# Nanobody substitutions against a rhodanese-like domain-containing protein

The target is a rhodanese-like domain-containing protein, or possibly one domain of it.

Target sequence: MTDAVNHDAELDASGLNCPLPLLKAKMELNRLASGAVLKVIATDAGSQRDFRTFARLAGHVLLHEEADNGVYRYWLRKA

The binder is a nanobody (VHH), numbered sequentially rather than by an antibody scheme.

Starting sequence: EVQLVESGGGLVKPGGSLRLSCAASGFTVDDRIMAWFRQAPGKEREFVSAILLLRYTQYADSVKGRFTISRDNAKNSLYLQMNSLRAEDTAVYYCAARRFTDTAEIRAEDMDYWGQGTLVTVSS

Structure prediction before any mutation:
């Protein structure tokens, strides 16, 4: 399995409904240093809008996102 | 030093409105779960409303449809717009903050910081 972007940490939020994937991602990002990359896996379609908006407002960079048969992946670089 | 300072309380007639403010210092309001609690005389402190992240908010059943929580990141402040006030809304209102965790449950005993409170009296 080859990820599209290298990452420093991974959060599996599969099976969780919003806002839980976002809350968990925020918690994990708080632990990371600036410039670190968090990969998030989610299965709630509402997560797409949430992570795009969150990255923009928090100043993180959404480096890449993938969607494949109800599985969503986000790579966020911490500001 | 973390501080939360509430303002905007006062005396209002039933059916009236008030807007509470909470100015935060020592942290940014978008980097915490922010909440309002209230305590009526002789009662335990009870949950009123919280803003978790982005648009995700929570309200106690007794205030749904009447109260609106919001925040202003530029002013580093939390607000509670209270409409259609009733006598049973009379209480000291507290602003509170806690770190993000992996739960959306908001309990008074889990809050890390508290303001001093602002009194709201709803009376004829």
């Amino acid at each position: 399995m080859t990820d599209a972007v290298n990452h420093d940490a991974e959060l599996d939020a599969s099976g969780l409904n919003c806002p839980l994937p976002l809350l968990k991602a925020k918690m994990e990002l708080n632990r990371l240093a600036s410039g670190a990359v968090l990969k998030v896996i989610a299965t709630d379609a509402g997560s797409q809008r949430d992570f795009r908006t969150f990255a923009r407002l928090a100043g993180h960079v959404l480096l890449h996102e993938e969607a494949d048969n109800g599985v969503y992946r986000y790579w966020l670089r911490k500001a | 030093e973390v501080q939360l300072v509430e303002s905007g309380g006062g005396l209002v007639k039933p059916g009236g409105s008030l807007r509470l403010s909470c100015a935060a210092s020592g942290f940014t309001v978008d980097d915490r779960i922010m909440a309002w609690f209230r305590q009526a005389p002789g009662k335990e402190r009870e949950f009123v409303s919280a803003i978790l992240l982005l648009r995700y908010t929570q309200y106690a059943d007794s205030v749904k449809g009447r109260f609106t929580i919001s925040r202003d990141n530029a002013k580093n402040s939390l607000y509670l717009q209270m409409n259609s006030l009733r006598a049973e809304d009379t209480a000291v209102y507290y602003c509170a903050a806690r770190r993000f965790t992996d739960t959306a449950e908001i309990r008074a005993e889990d809050m890390d910081y508290w303001g001093q409170g602002t009194l709201v009296t709803v009376s004829s």

The target's site is mostly helical. Cys18 and Pro19 lie in a loop beside the nonpolar Leu20, Leu22, Leu23, Met27, Phe54 and Leu57, while Lys24, Lys26, Arg49, Asp50 and Thr53 supply charged or polar groups.

Each mutant is compared with the template, the best design so far. All structures and outcomes here are predictions from a model, with no experimental test behind them.

## Leu54→Phe + Tyr56→Leu

Problem: What happens when two CDR2 positions trade aliphatic and aromatic character?

Solution: The mutant ranks far worse. In the template, Leu54 rests against target Leu22, Asp50, Thr53 and Phe54, while Tyr56 covers target Cys18 and Pro19 and hydrogen-bonds to Asp50. Leucine cannot make that bond, but the mutant has no reliable placement, so the cause is uncertain.

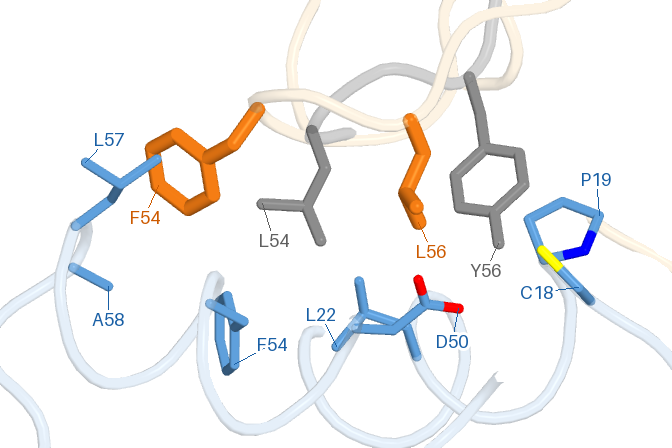
Leu54→Phe + Tyr56→Leu, with old side chains gray, new ones orange, and target residues including Pro19, Asp50 and Phe54 blue. Only one of the repeated predictions is pictured each time, with dashes for its possible hydrogen bonds; a bond that most other predictions lack is treated as absent in the text.

## Leu53→Ile + Ala104→Ile

Problem: How does the design fare with a new isoleucine in both CDR2 and CDR3?

Solution: It ranks better and becomes the template. Binder residue 53 keeps target Leu22 and Lys26 and exchanges Phe54 for Leu23. Ala104 only grazes target Leu20 and Leu23, whereas Ile104 settles against Leu20. Either change could improve the nonpolar fit.

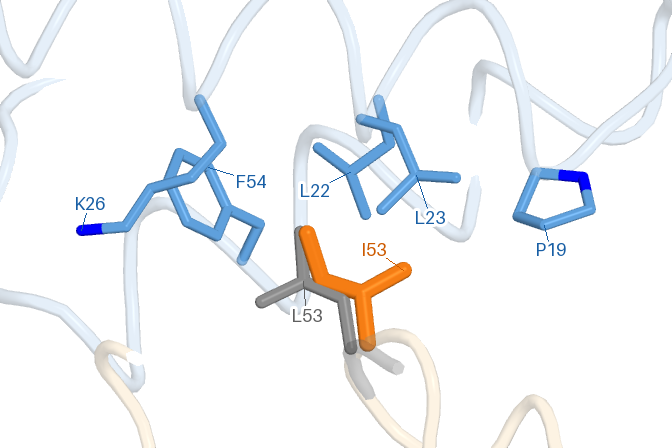
Leu53→Ile beside target Leu22, Leu23, Lys26 and Phe54.

## Leu54→Asp + Tyr56→Ile

Problem: What do an acid and a branched aliphatic residue do in CDR2?

Solution: They give a far poorer predicted binder, with no dependable pose. Asp54 would put negative charge where leucine meets target Leu22, Phe54 and the acidic Asp50, and Ile56 cannot hydrogen-bond through its side chain. Both are plausible costs.

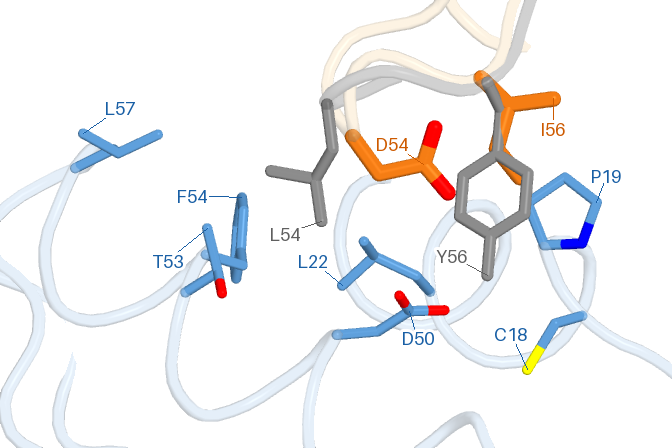
Leu54→Asp + Tyr56→Ile laid onto the template's pose, near target Pro19, Leu22, Asp50 and Phe54.

## Leu52→Ile + Ile104→Ala

Problem: What follows from another CDR2 isoleucine, with alanine restored in CDR3?

Solution: The modelled interface improves, and both substitutions are carried forward. Leu52 skims target Pro19 and Leu23; Ile52 packs against Leu23, and its neighbour Ile53 gains target Pro19. Ala104 has only slight contact with target Leu20 and Leu23, and binder Asp31 loses its salt bridge to target Lys26. Closer CDR2 packing may outweigh those losses.

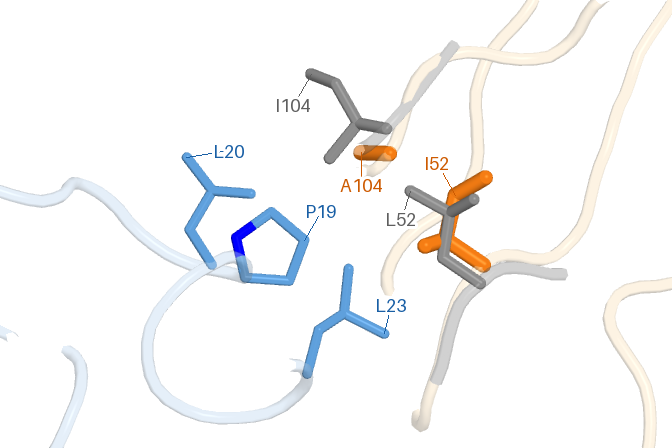
Leu52→Ile + Ile104→Ala with target Pro19, Leu20 and Leu23.

## Ile33→Phe + Ile52→Leu

Problem: How does a ring in CDR1 combine with a return to leucine in CDR2?

Solution: The pair ranks far worse, and the mutant cannot be placed with confidence. Binder Ile33 has no consistent target contact, so any effect of a ring there may be indirect. The reversion removes the isoleucine that lies against target Leu23.

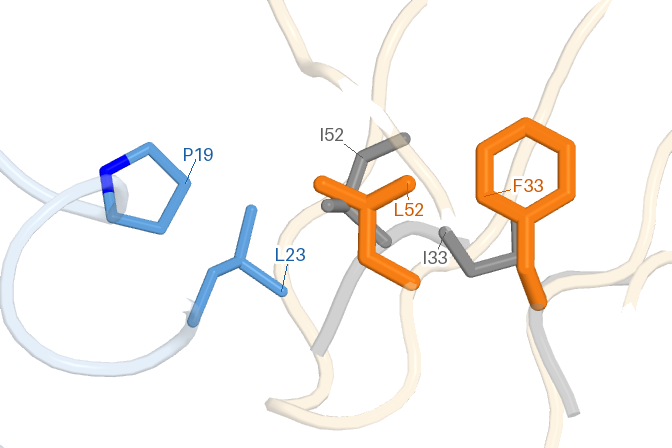
Ile33→Phe + Ile52→Leu superimposed on the template's pose, with target Pro19 and Leu23.

## Asp31→Trp + Thr101→Leu

Problem: What is the effect of larger, hydrophobic residues at two marginal contacts?

Solution: The modelled interface deteriorates sharply. In CDR1, Asp31 hardly reaches target Lys26, while Trp31 spreads over Lys26, Phe54, Leu57 and Ala58. In CDR3, Leu101 turns threonine's faint contacts into packing with target Leu23, Lys26 and Met27. Binder Asp102, however, stops packing against target Lys24, so the added bulk may displace CDR3. More contact need not mean a better fit.

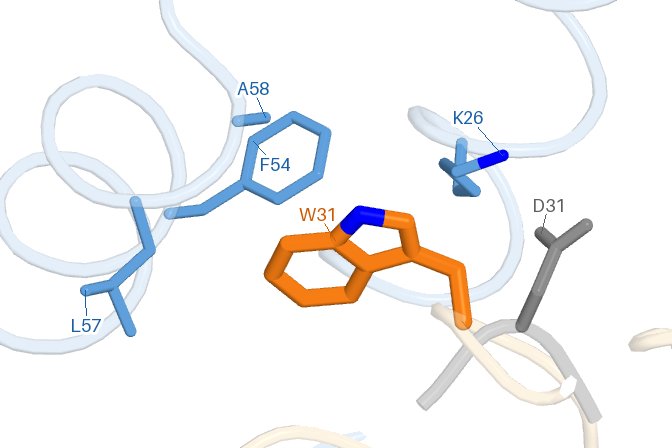
Asp31→Trp with target Lys26, Phe54, Leu57 and Ala58.

## Ile52→Leu + Thr103→Asn

Problem: How does the CDR2 reversion fare alongside an amide in CDR3?

Solution: This mutant ranks worse. Leu52 draws back from target Leu23, Ile53 loses target Pro19, and Asn103 lacks threonine's light touch on target Leu20 and Leu23. Binder Asp31 regains its salt bridge to target Lys26. The CDR2 changes mirror those seen with Leu52→Ile, suggesting that this packing matters more than the bridge.

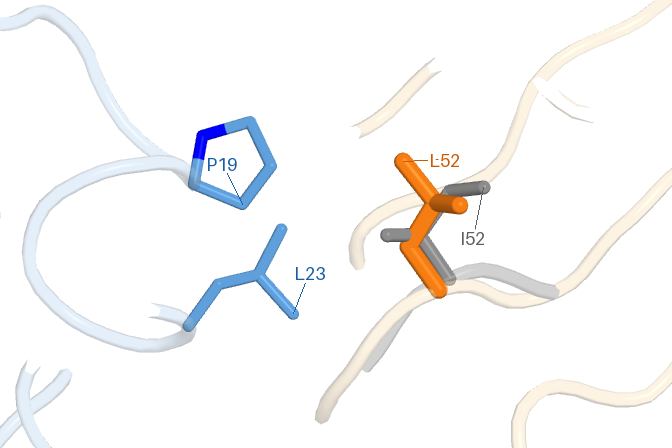
Ile52→Leu beside target Pro19 and Leu23.

## Phe100→Gln + Thr101→Val

Problem: What if CDR3 swaps a ring for an amide and a hydroxyl for a methyl?

Solution: The result is a far poorer predicted binder. Gln100 keeps phenylalanine's contacts with target Leu23 and Lys26 and adds a hydrogen bond to that lysine, which also regains its salt bridge with binder Asp31. Val101 stays as peripheral as threonine. These contacts do not explain the drop, though a ring may cover nonpolar surface better.

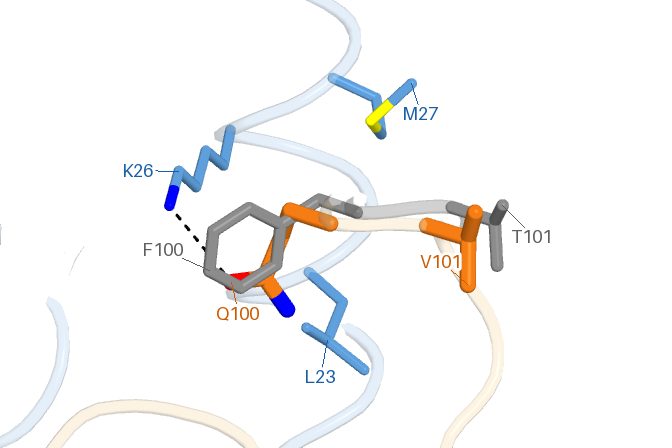
Phe100→Gln + Thr101→Val with target Leu23, Lys26 and Met27.

## Asp31→Glu + Phe100→Val

Problem: Where does a longer CDR1 acid with a smaller CDR3 hydrophobe rank?

Solution: It ranks worse than the template. Despite its extra length, Glu31 still only brushes target Lys26. Val100 retains target Lys26 but loses Leu23, so reduced nonpolar coverage is a possible cause.

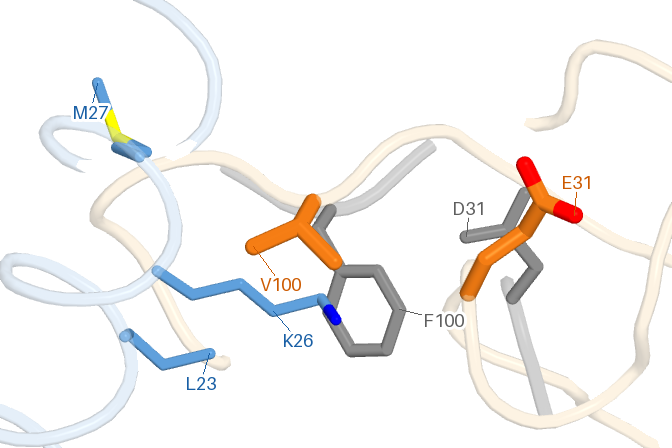
Asp31→Glu + Phe100→Val near target Leu23, Lys26 and Met27.

## Ile53→Gly + Thr103→Tyr

Problem: What comes of removing a CDR2 side chain while enlarging one in CDR3?

Solution: The design ranks far worse and has no trustworthy pose. Ile53 nestles against target Pro19, Leu22 and Leu23; glycine would leave that space empty and make the loop more flexible. Tyr103 might also be too large where threonine just meets target Leu20 and Leu23.

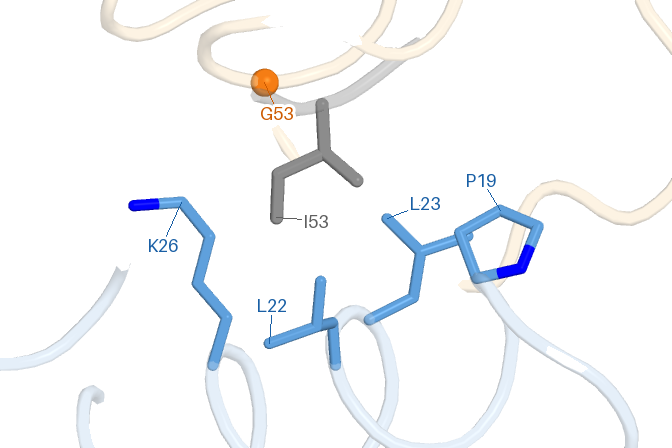
Ile53→Gly laid onto the template's pose, with target Pro19, Leu22, Leu23 and Lys26.

## Asp31→Asn + Asp102→Tyr

Problem: How does the interface respond when two binder acids become neutral residues?

Solution: The modelled interface deteriorates. Asn31 turns a faint contact with target Lys26 into a hydrogen bond. In CDR3, Tyr102 lies against target Lys24 and Met27 and hydrogen-bonds to Glu28, but aspartate's salt bridge to Lys24 is gone. The new neutral contacts may not repay the lost charge pairing.

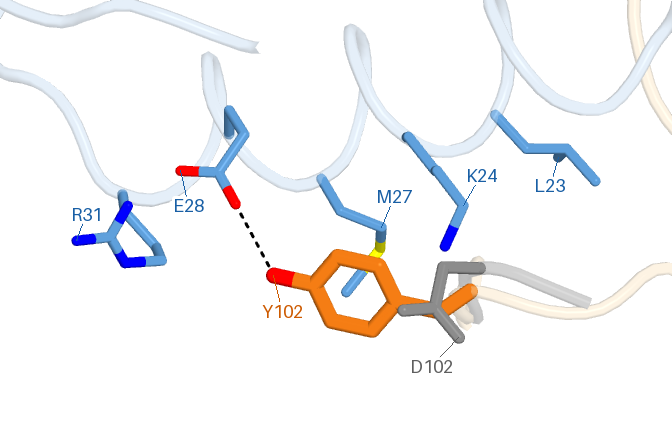
Asp102→Tyr with target Lys24, Met27 and Glu28.

## Tyr56→Arg + Thr103→Leu

Problem: What happens with a positive charge in CDR2 and a leucine in CDR3?

Solution: The mutant is a far poorer predicted binder, and its placement is uncertain. Arginine could in principle pair with target Asp50, but it may not reproduce the packing of tyrosine's ring against target Cys18, Pro19 and Leu22. Leu103, replacing a marginal contact, may also contribute.

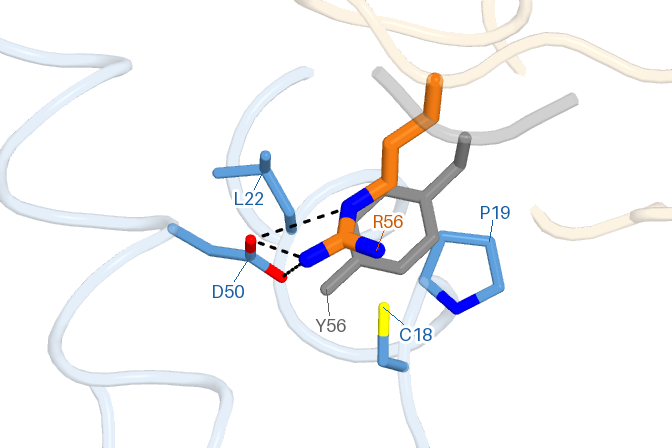
Tyr56→Arg near target Cys18, Pro19, Leu22 and Asp50.

## Tyr56→His + Ala104→Asp

Problem: What do a smaller CDR2 ring and another CDR3 acid bring?

Solution: The mutant ranks better and takes over as template. His56 gives up target Leu22 but preserves the packing with Cys18, Pro19 and Asp50 and the hydrogen bond to Asp50. Asp104 rests on target Leu20, which alanine scarcely reaches. Histidine seems to fill tyrosine's role compactly, and the acid may suit a lysine-bearing helix, although it forms no salt bridge. Their contributions cannot be separated.

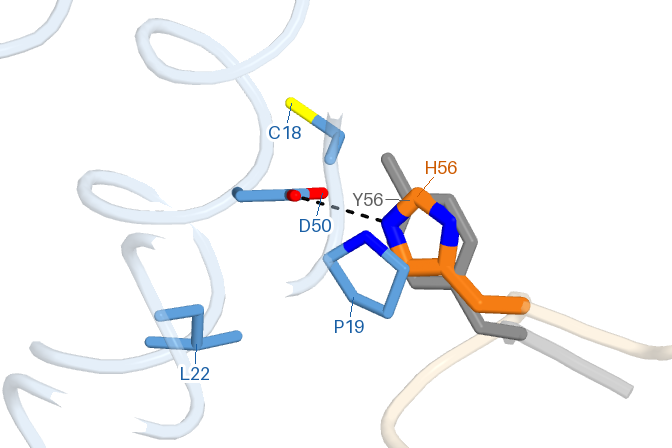
Tyr56→His near target Cys18, Pro19, Leu22 and Asp50.

## Ile33→Phe + Asp104→Val

Problem: How does the CDR1 phenylalanine fare when paired with valine in CDR3?

Solution: Together they rank worse. Val104 adds target Pro19 to the Leu20 contact, and Phe33, like isoleucine, makes no lasting contact. Binder Ile52 loses its packing with target Leu23, hinting that one or both substitutions disturb CDR2.

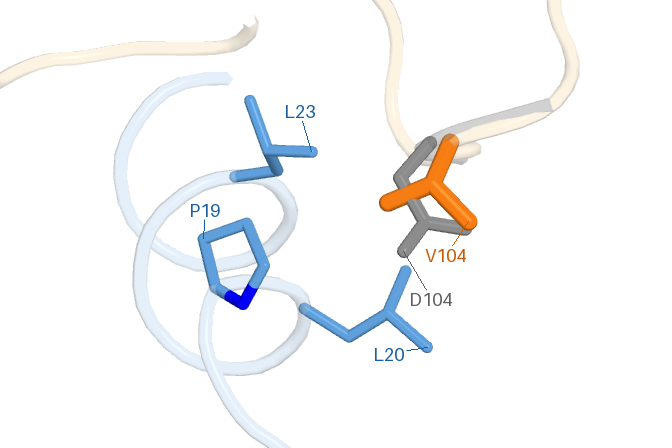
Asp104→Val with target Pro19, Leu20 and Leu23.

## Phe100→Glu + Asp104→Leu

Problem: What if CDR3 gains an acid at one position and loses one at another?

Solution: The modelled interface deteriorates greatly. Glu100 keeps the packing with target Lys26 and adds a salt bridge, and Leu104 reaches target Pro19 as well as Leu20. Binder Asp30 gains a backbone hydrogen bond with target Lys26, and binder Leu54 gains target Phe54. These gains leave the outcome unexplained; the cost of stripping water from glutamate is one possibility.

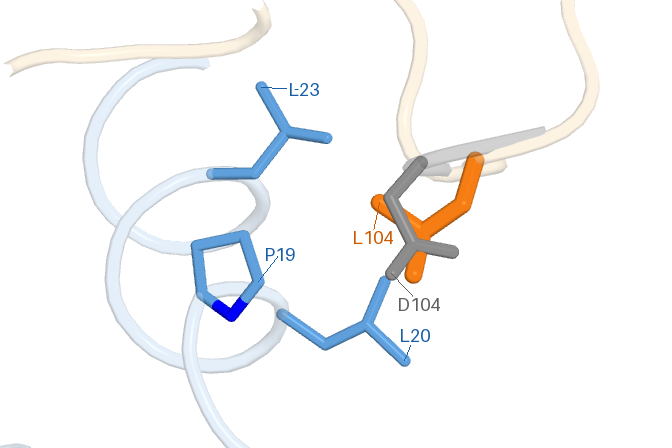
Asp104→Leu beside target Pro19, Leu20 and Leu23.

## Ile53→Val + His56→Asn

Problem: What is the effect of shrinking two CDR2 side chains?

Solution: The mutant ranks far worse, and no convincing pose emerges. Valine offers one carbon fewer to target Pro19, Leu22 and Leu23. Asparagine can donate a hydrogen bond but lacks the ring that covers target Cys18 and Pro19. Either loss might loosen the fit.

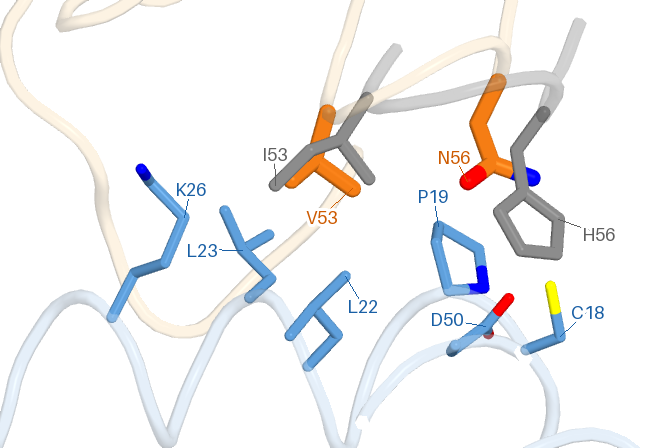
Ile53→Val + His56→Asn with target Cys18, Pro19, Leu22, Leu23 and Asp50.

## Thr101→Ser + Asp104→Ile

Problem: How do a smaller alcohol and a branched hydrophobe affect CDR3?

Solution: They make a far poorer predicted binder. Ser101, like threonine, only grazes target Leu23 and Met27, while Ile104 adds target Pro19 to Leu20. Binder Asp31 recovers its salt bridge to target Lys26, and binder Leu54 meets target Phe54. The contacts offer no clear reason, and Ile104 also appears in an earlier mutant that ranks better, so context may matter.

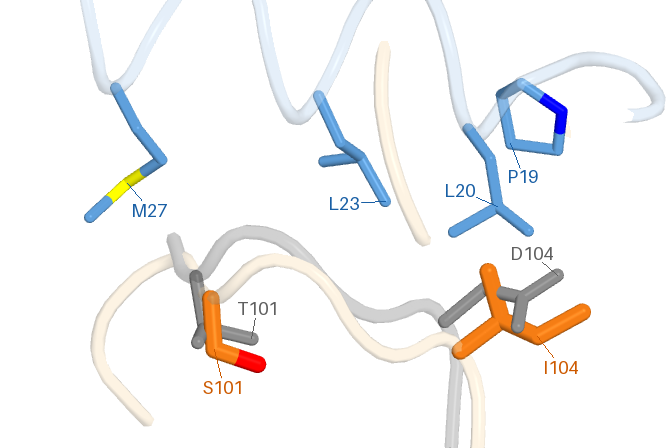
Thr101→Ser + Asp104→Ile with target Pro19, Leu20, Leu23 and Met27.

## Leu54→Phe + Phe100→Val

Problem: What results when CDR2 gains a phenylalanine and CDR3 gives one up?

Solution: The design ranks far worse, so the template stands. Binder residue 54 keeps target Leu22 and Thr53, loses Asp50, and picks up target Phe54 and Leu57. Val100 still meets target Lys26, with a smaller side chain. The new ring may shift CDR2, although valine could share the cost.

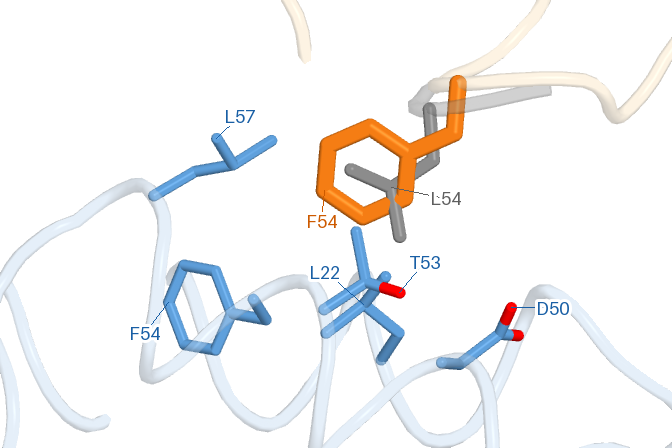
Leu54→Phe with target Leu22, Asp50, Thr53, Phe54 and Leu57.

## The best design

The best design is the template produced by Tyr56→His + Ala104→Asp. It ranks far better than the start, from which it differs by Leu52→Ile + Leu53→Ile + Tyr56→His + Ala104→Asp, and its interface is predicted with confidence.

Final sequence: EVQLVESGGGLVKPGGSLRLSCAASGFTVDDRIMAWFRQAPGKEREFVSAIIILRHTQYADSVKGRFTISRDNAKNSLYLQMNSLRAEDTAVYYCAARRFTDTDEIRAEDMDYWGQGTLVTVSS

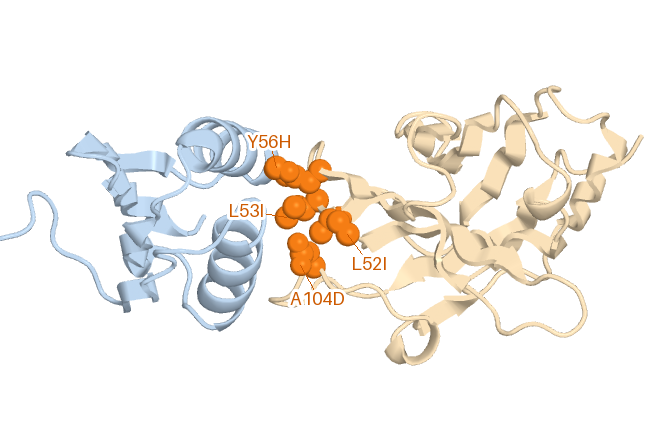
The whole final complex, with the target pale blue, the binder pale orange, and side chains that differ from the start as orange spheres.

## What this target wants from a binder

The predictions favor a closely fitted CDR2, with Ile52 and Ile53 on the patch formed by target Pro19, Leu22 and Leu23, and Leu54 against target Leu22, Asp50 and Thr53. At binder position 56, they favor a ring that both covers target Cys18 and Pro19 and hydrogen-bonds to Asp50, as histidine and tyrosine do. Binder Arg55 remains near the like-charged target Arg49, and no mutant tests it.

In CDR3, they favor an aromatic Phe100 against target Lys26, an acidic Asp102 at target Lys24, and Asp104 beside target Leu20.

The changes to avoid appear to be shrinking binder residue 53, putting a ring or an acid at 54, removing the rings at 56 or 100, and trading the CDR3 acids for more hydrophobic residues. Since substitutions come in pairs, each of these preferences is an inference. Overall, the predictions favor preserving the central fit over adding contacts or salt bridges around target Lys26.